Client: What surface does this nanobody cover on its target, a Methanoregula anti-sigma regulatory factor (Ser/Thr protein kinase)?

Target: MSERPAALSIRSDINEIPRVSDLIESVMQGHQFPDEDILDTQLAVEEVVTNVIMHGYGEAGGEILVSLSYHADESAMEIRVEDSAEPFDPLSLPEPDISASIDDRKIGGLGIFLTRQVMDDIRYRYEDNKNVLILKKKRSG

Starting nanobody: QLQLVESGGGLVQAGGSMRLSCAASRNIRYDEVGWHRQAPGKQRELVAKILVKVIVYADSVKGRFTISRDNTKNTVYLQMNSLKVEDTAVYYCAAFNVLGNPFYWGQGTQVTVSS

Here is the predicted structure of the unmutated complex.
Amino acid sequence: MSERPAALSIRSDINEIPRVSDLIESVMQGHQFPDEDILDTQLAVEEVVTNVIMHGYGEAGGEILVSLSYHADESAMEIRVEDSAEPFDPLSLPEPDISASIDDRKIGGLGIFLTRQVMDDIRYRYEDNKNVLILKKKRSG
Amino acid sequence: QLQLVESGGGLVQAGGSMRLSCAASRNIRYDEVGWHRQAPGKQRELVAKILVKVIVYADSVKGRFTISRDNTKNTVYLQMNSLKVEDTAVYYCAAFNVLGNPFYWGQGTQVTVSS
Repeated sequence: MSERPAALSIRSDINEIPRVSDLIESVMQGHQFPDEDILDTQLAVEEVVTNVIMHGYGEAGGEILVSLSYHADESAMEIRVEDSAEPFDPLSLPEPDISASIDDRKIGGLGIFLTRQVMDDIRYRYEDNKNVLILKKKRSG
Repeated sequence: QLQLVESGGGLVQAGGSMRLSCAASRNIRYDEVGWHRQAPGKQRELVAKILVKVIVYADSVKGRFTISRDNTKNTVYLQMNSLKVEDTAVYYCAAFNVLGNPFYWGQGTQVTVSS
């Protein structure tokens, strides 16, 4: 039996991000994910969506579709973030060198680095004139 | 605000072992937390740090020291094995929130390794 994905389309506006976080919490609570898994996922998706707003669309604007699908065979939540901005793979950026002192480190890139650490999988595709970022979080415990 | 409290230091003979603890006043899951040390007359240096799954060690301690974290206790540990006299220092716990918060330091705990 397949479950319908829960989805939310937002405009490219940082004030819309709390709506995304509320959707994540509601859906993942409904699938009995522990709070730590939900917080990890919210952090990750907020970072991804923020990057689309600030660096993907910029002043041009656009829409961002966030959808969640639960995969019972893996006990995992799949989060799909789609935008129509110019093609850009956020995973292509060099990883920050965390061995360097804070003063020597560039500020950018730490959010996506943390996203990669807290999620179980993250993949990028460009298809149908859309950037598609797919994140996966397995239920702990 | 974040408070960090180190414990576990003291006197140990060379070749011995010691475990340091750094208790944080809040959840530190998204913080880069590490141990630094300062020997007399020397500059403070990184010993080990942990950010989620990534761990970094100074070359001088690789294979002898192990950093770990218990998120249920908001505590980071430094297990120090095969201690040498040159490991004698004040050990400081430090934390930095990678989402933009300031750097926080503990008050330090003395480790003295005698020959």

Consultant: It covers a hydrophobic patch on helices, bordered by acidic side chains and a long loop. Structures and binding effects here are all computed, not measured. Numbering runs sequentially along each chain, without an antibody scheme.

Client: What do the binder edits K49N, V54T and V98Y do in the first trial?

Consultant: They are expected to enhance affinity greatly, making this design the incumbent. In CDR2, Asn49 keeps a hydrogen bond to the target's Ile98 backbone while removing a positive charge near its Arg105, and Thr54 gains hydrogen bonds to target Gln117. In CDR3, Tyr98 reaches target Pro96, Leu110 and Phe113, where valine hardly made contact. Any of the three could contribute.

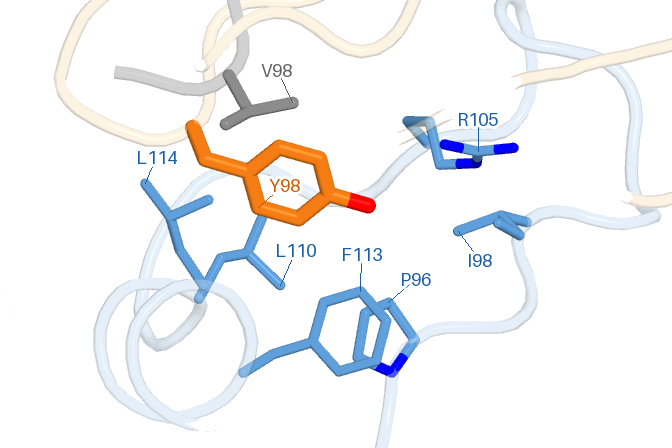
V98Y near target Pro96, Leu110 and Phe113, with the old side chain gray, the new orange and target residues blue. Here and below, any dashes link polar atoms that lie close in one sampled model; only those that persist from model to model count as bonds in the text.

Client: What about R29Y, Y98T and N101W?

Consultant: These should reduce affinity sharply. No reliable pose emerges, so the cause is uncertain, but CDR1's Arg29 can no longer pair with target Glu36 and Asp40, and Tyr98's ring is gone. Binder Asn101 has no stable contact to lose.

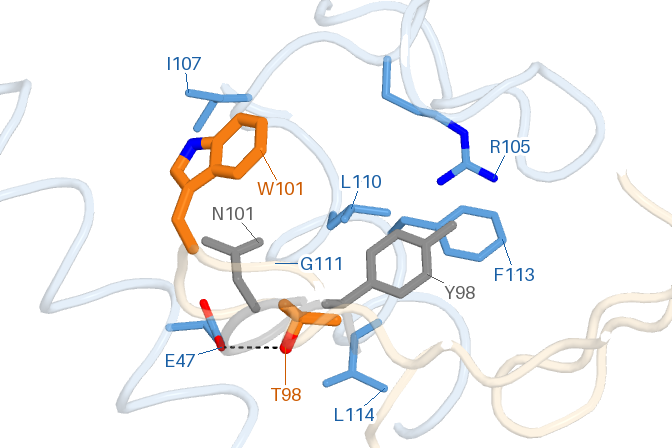
Y98T and N101W near target Ile107, Leu110 and Phe113.

Client: And R29K, L51T and Y98W?

Consultant: A large reduction in affinity is expected, and the binder's placement is unresolved. Lysine keeps the charge and tryptophan the aromaticity, but their shapes may not fit. Threonine may also cover target Phe113 less well than Leu51 does.

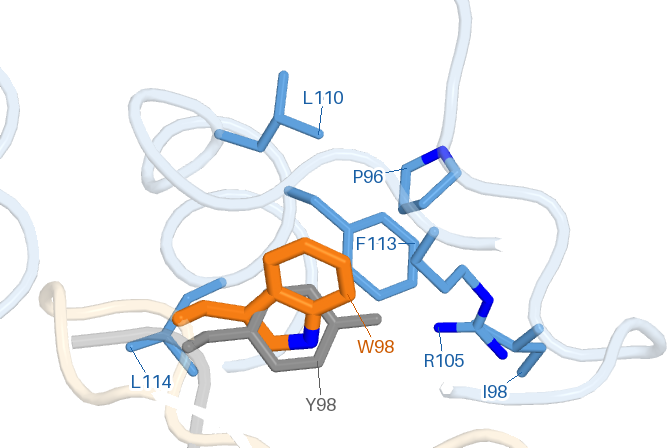
Y98W beside target Pro96, Leu110 and Phe113.

Client: How do N49K, Y98V and F103E fare?

Consultant: They are expected to reduce affinity greatly. The pose shifts, Lys49 loses the backbone hydrogen bond, and Val98 only grazes the target. Glu103 gives up phenylalanine's packing against target Ile102, Arg105 and Ile107.

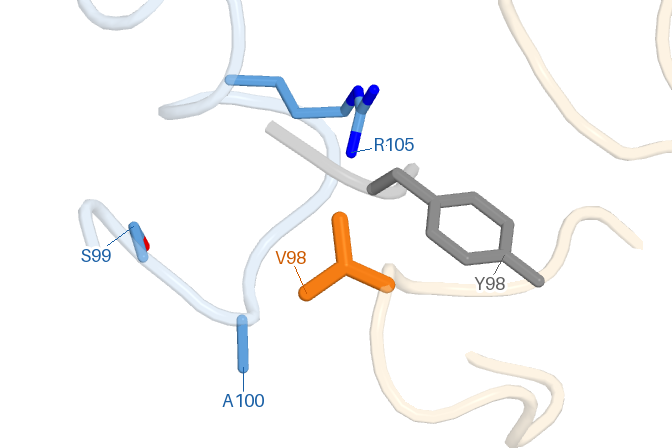
Y98V near target Arg105, with the old binder laid onto the new pose.

Client: What follows from E32Q, K53L and A95Y?

Consultant: Predicted affinity falls steeply, with no dependable pose. Glutamine cannot keep Glu32's salt bridge to target Arg105, and leucine lacks Lys53's amine for bonding to the target backbone. Tyr95 might crowd target Ile102.

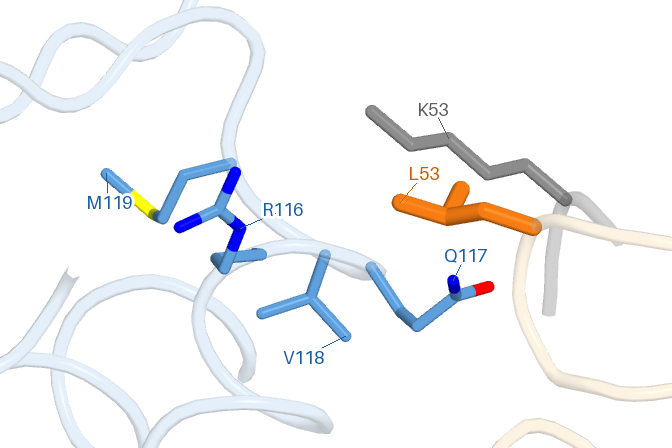
K53L near target Arg116, Gln117 and Met119, with the variant laid onto the incumbent's pose.

Client: And the trial with K53T, T54M and Y98N?

Consultant: Expect greatly reduced affinity. The complex is too uncertain to read, but the edits replace two hydrogen-bonding residues beside target Gln117 and remove the ring lying against target Leu110.

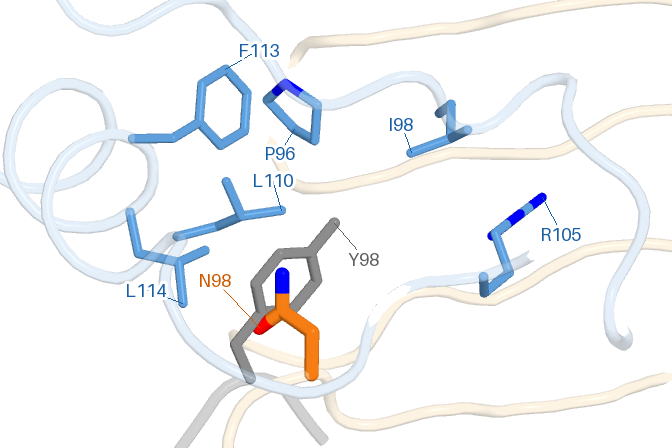
Y98N near target Pro96, Leu110 and Phe113.

Client: What of V52S, T54E and Y98V?

Consultant: This set is also expected to reduce affinity markedly, again without a trustworthy pose. Serine offers less hydrophobic surface to target Val118, glutamate brings charge beside target Ile98, and valine probably lacks tyrosine's reach.

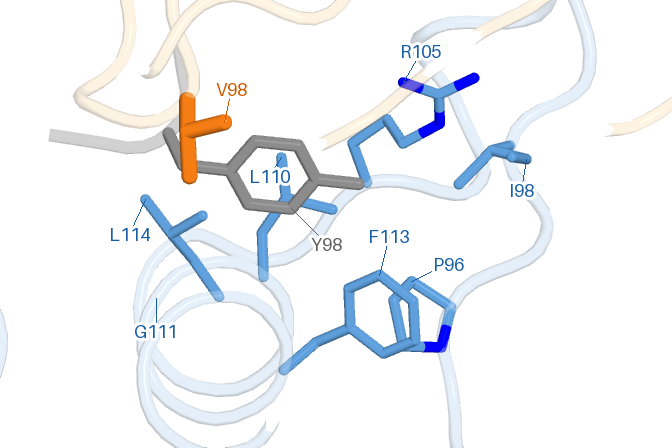
Y98V beside target Leu110, Phe113 and Leu114.

Client: How about L51V, V52Y and F96L?

Consultant: They are expected to enhance affinity, and all carry forward. Tyr52 keeps valine's contacts with target Gln117 and Val118 while adding a hydrogen bond to target Asp40, so a ring tipped with a hydroxyl seems to suit this acidic border. Val51 sits against target Ile98, Leu110 and Phe113. Of phenylalanine's partners, Leu96 retains only target Leu110.

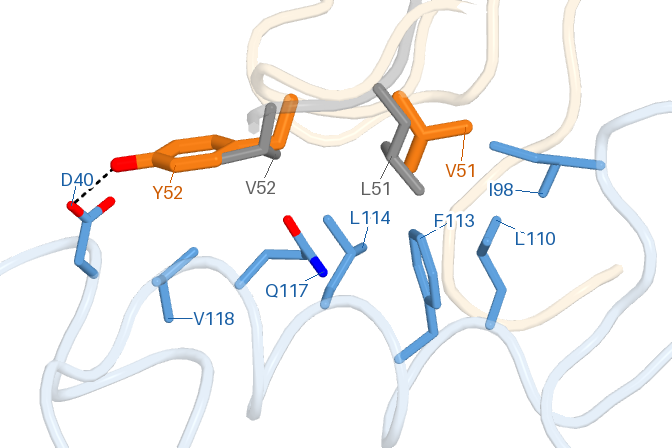
V52Y and L51V among target Asp40, Phe113, Gln117 and Val118.

Client: What happens with D31F, N97D and F103G?

Consultant: Enhanced affinity is predicted, so this becomes the incumbent. The edited residues' contacts don't explain it: binder position 31 has no lasting contact, 97 still just brushes target Leu110, and Gly103 loses packing. The benefit may be indirect, since binder Tyr98 now meets target Gly111 and framework Trp105 meets target Asp103.

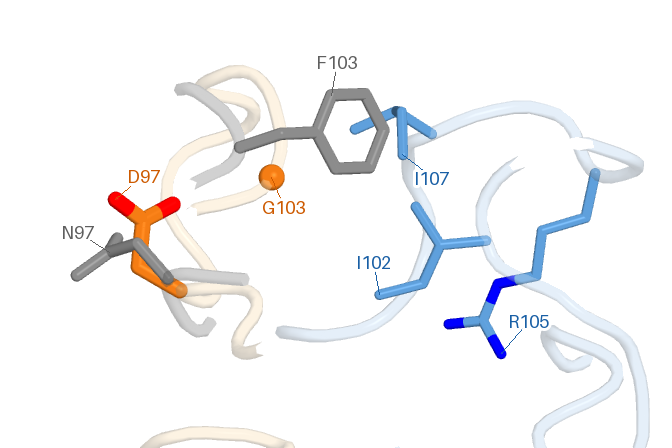
F103G and N97D near target Ile102, Arg105 and Ile107.

Client: And R29K, V56H and L96E?

Consultant: Together they should reduce affinity substantially. Lys29 keeps the salt bridge to target Asp40 but loses Glu36, and His56 loses target Ile98. Glu96 gains a salt bridge to target Arg105, which may not repay the lost packing on target Ile102 and Ile107.

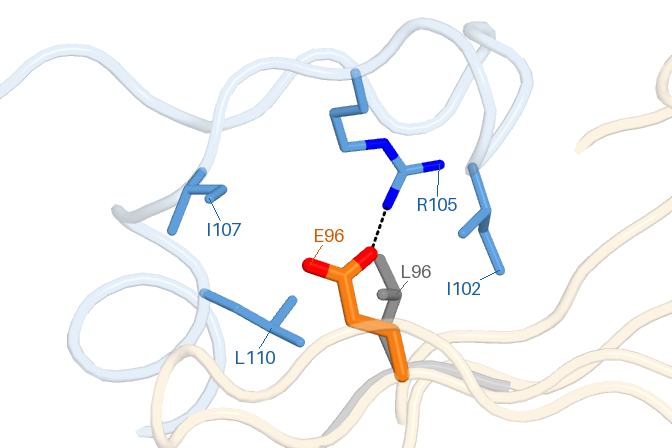
L96E beside target Ile102, Arg105 and Ile107.

Client: What do R29M, E32Y and Y52Q give?

Consultant: Much lower affinity is expected. The salt bridges to target Glu36, Asp40 and Arg105 disappear, along with Tyr52's hydrogen bond. Tyr32's new packing against target Ile98 and Leu110 apparently cannot compensate.

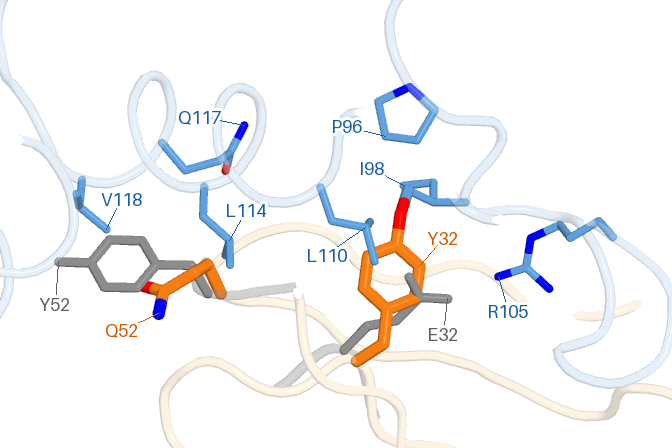
E32Y and Y52Q near target Ile98, Arg105 and Gln117.

Client: How does the trial with L96V, Y98F and G100S go?

Consultant: It is expected to reduce affinity, though the contacts offer no clear reason. Phe98 keeps most of tyrosine's packing, trading target Leu110 for Glu47. Val96 trades target Ile107 for Leu110, and Ser100 only skims the surface.

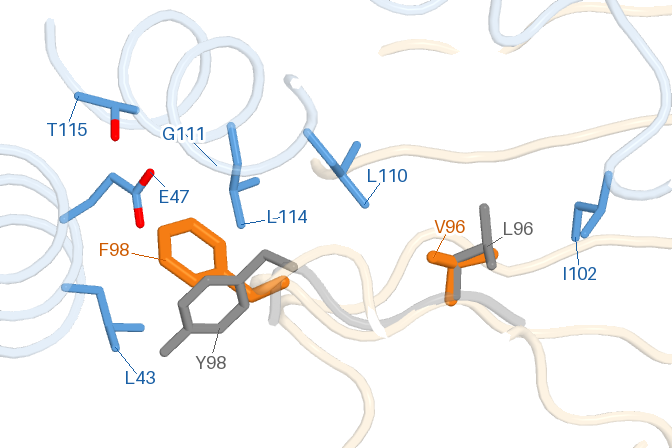
Y98F and L96V among target Leu43, Glu47, Ile102 and Leu110.

Client: And Y52V, T54V and L96F?

Consultant: These reversions are expected to reduce affinity greatly. Both valines still touch the target, but the hydrogen bonds to its Asp40 and Gln117 vanish, suggesting that the hydroxyls matter. Phe96 exchanges target Ile107 for Leu110.

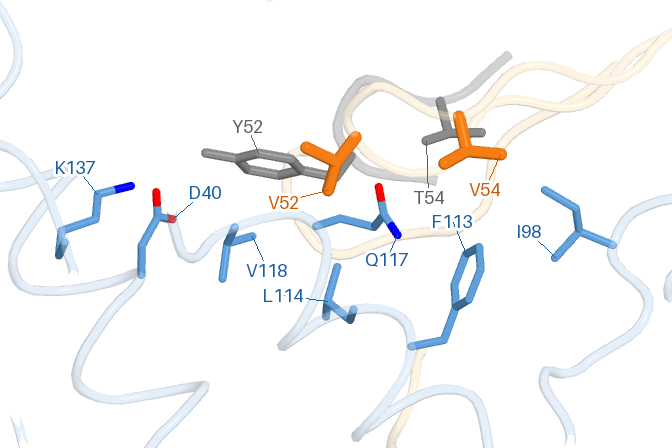
Y52V and T54V near target Asp40, Phe113 and Gln117.

Client: What about E32D, V51Y and Y52H?

Consultant: Modelled affinity drops heavily, and no pose is convincing. The shorter Asp32 and His52 may fall short of target Arg105 and Asp40, respectively. Tyr51 may overfill valine's space between target Ile98, Phe113 and Leu114.

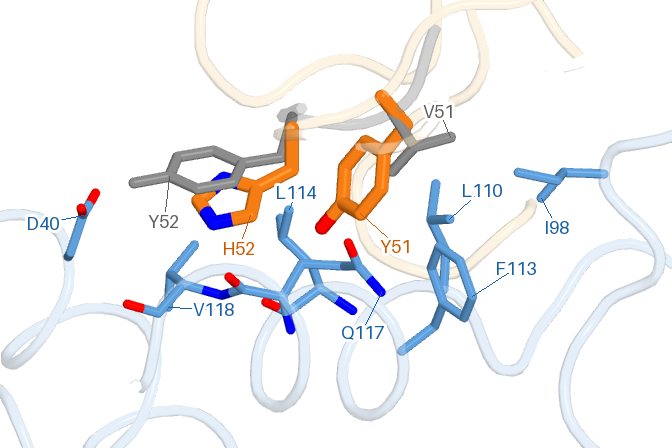
V51Y and Y52H near target Asp40, Phe113 and Leu114, with the variant laid onto the incumbent's pose.

Client: What comes of V51L, D97K and Y98F?

Consultant: They should reduce affinity severely. Leu51 keeps valine's partners and Lys97 remains peripheral, but Phe98 loses nearly all of tyrosine's packing. Phenylalanine does pack there in the earlier trial, so the accompanying edits may be displacing CDR3.

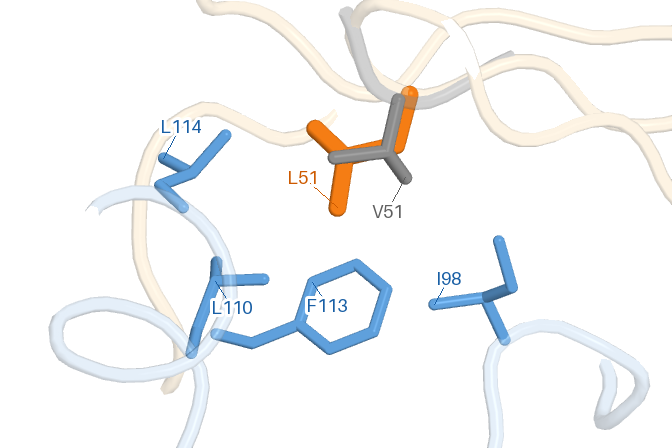
V51L among target Ile98, Phe113 and Leu114.

Client: And E32R, N49M and T54H?

Consultant: A large loss of affinity is predicted. Arg32 forfeits the salt bridge to target Arg105, and Met49 loses the hydrogen bond to target Ile98. His54 still bonds to target Gln117, but binder Tyr52 no longer bonds to target Asp40.

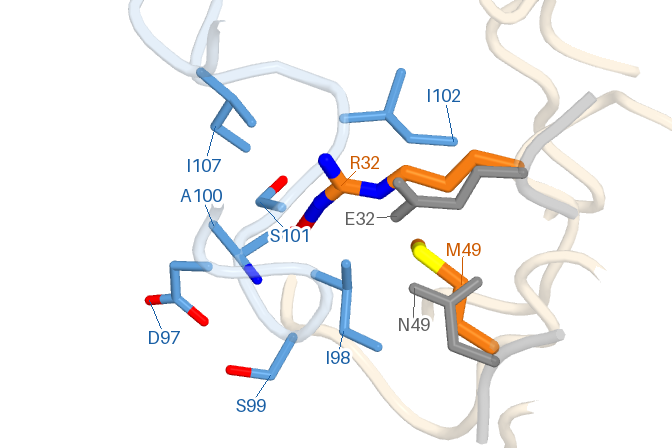
E32R and N49M beside target Ile98, Ala100 and Ile102.

Client: Which design is best overall?

Consultant: The ninth trial's, which carries D31F, K49N, L51V, V52Y, V54T, F96L, N97D, V98Y and F103G. Together these are expected to enhance affinity greatly over the start, and the modelled interface is confident.

Final nanobody: QLQLVESGGGLVQAGGSMRLSCAASRNIRYFEVGWHRQAPGKQRELVANIVYKTIVYADSVKGRFTISRDNTKNTVYLQMNSLKVEDTAVYYCAALDYLGNPGYWGQGTQVTVSS

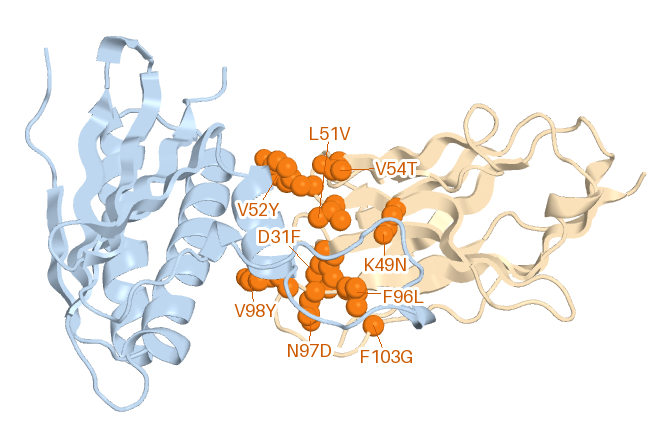
The final complex, with the target pale blue, the binder pale orange and side chains that differ from the start as orange spheres.

Client: So what does this target want from a binder?

Consultant: The predictions favor hydrophobic packing surrounded by matched polar groups, although grouped edits make each position's role an inference. In the middle, binder Tyr98 covers target Leu43, Leu110, Gly111 and Leu114, with modest aliphatic side chains at binder positions 51 and 96.

Around that, they favor Arg29 against target Glu36 and Asp40, Glu32 against target Arg105, and neutral Asn49 at the target loop's backbone. Binder Tyr52 and the unedited Tyr30 hydrogen-bond to target Asp40, and Thr54 to target Gln117.

They argue against small side chains at binder position 98, losing the charges at 29 and 32, removing the hydroxyls at 52 and 54, or trading hydrophobic packing at 96 for a charge.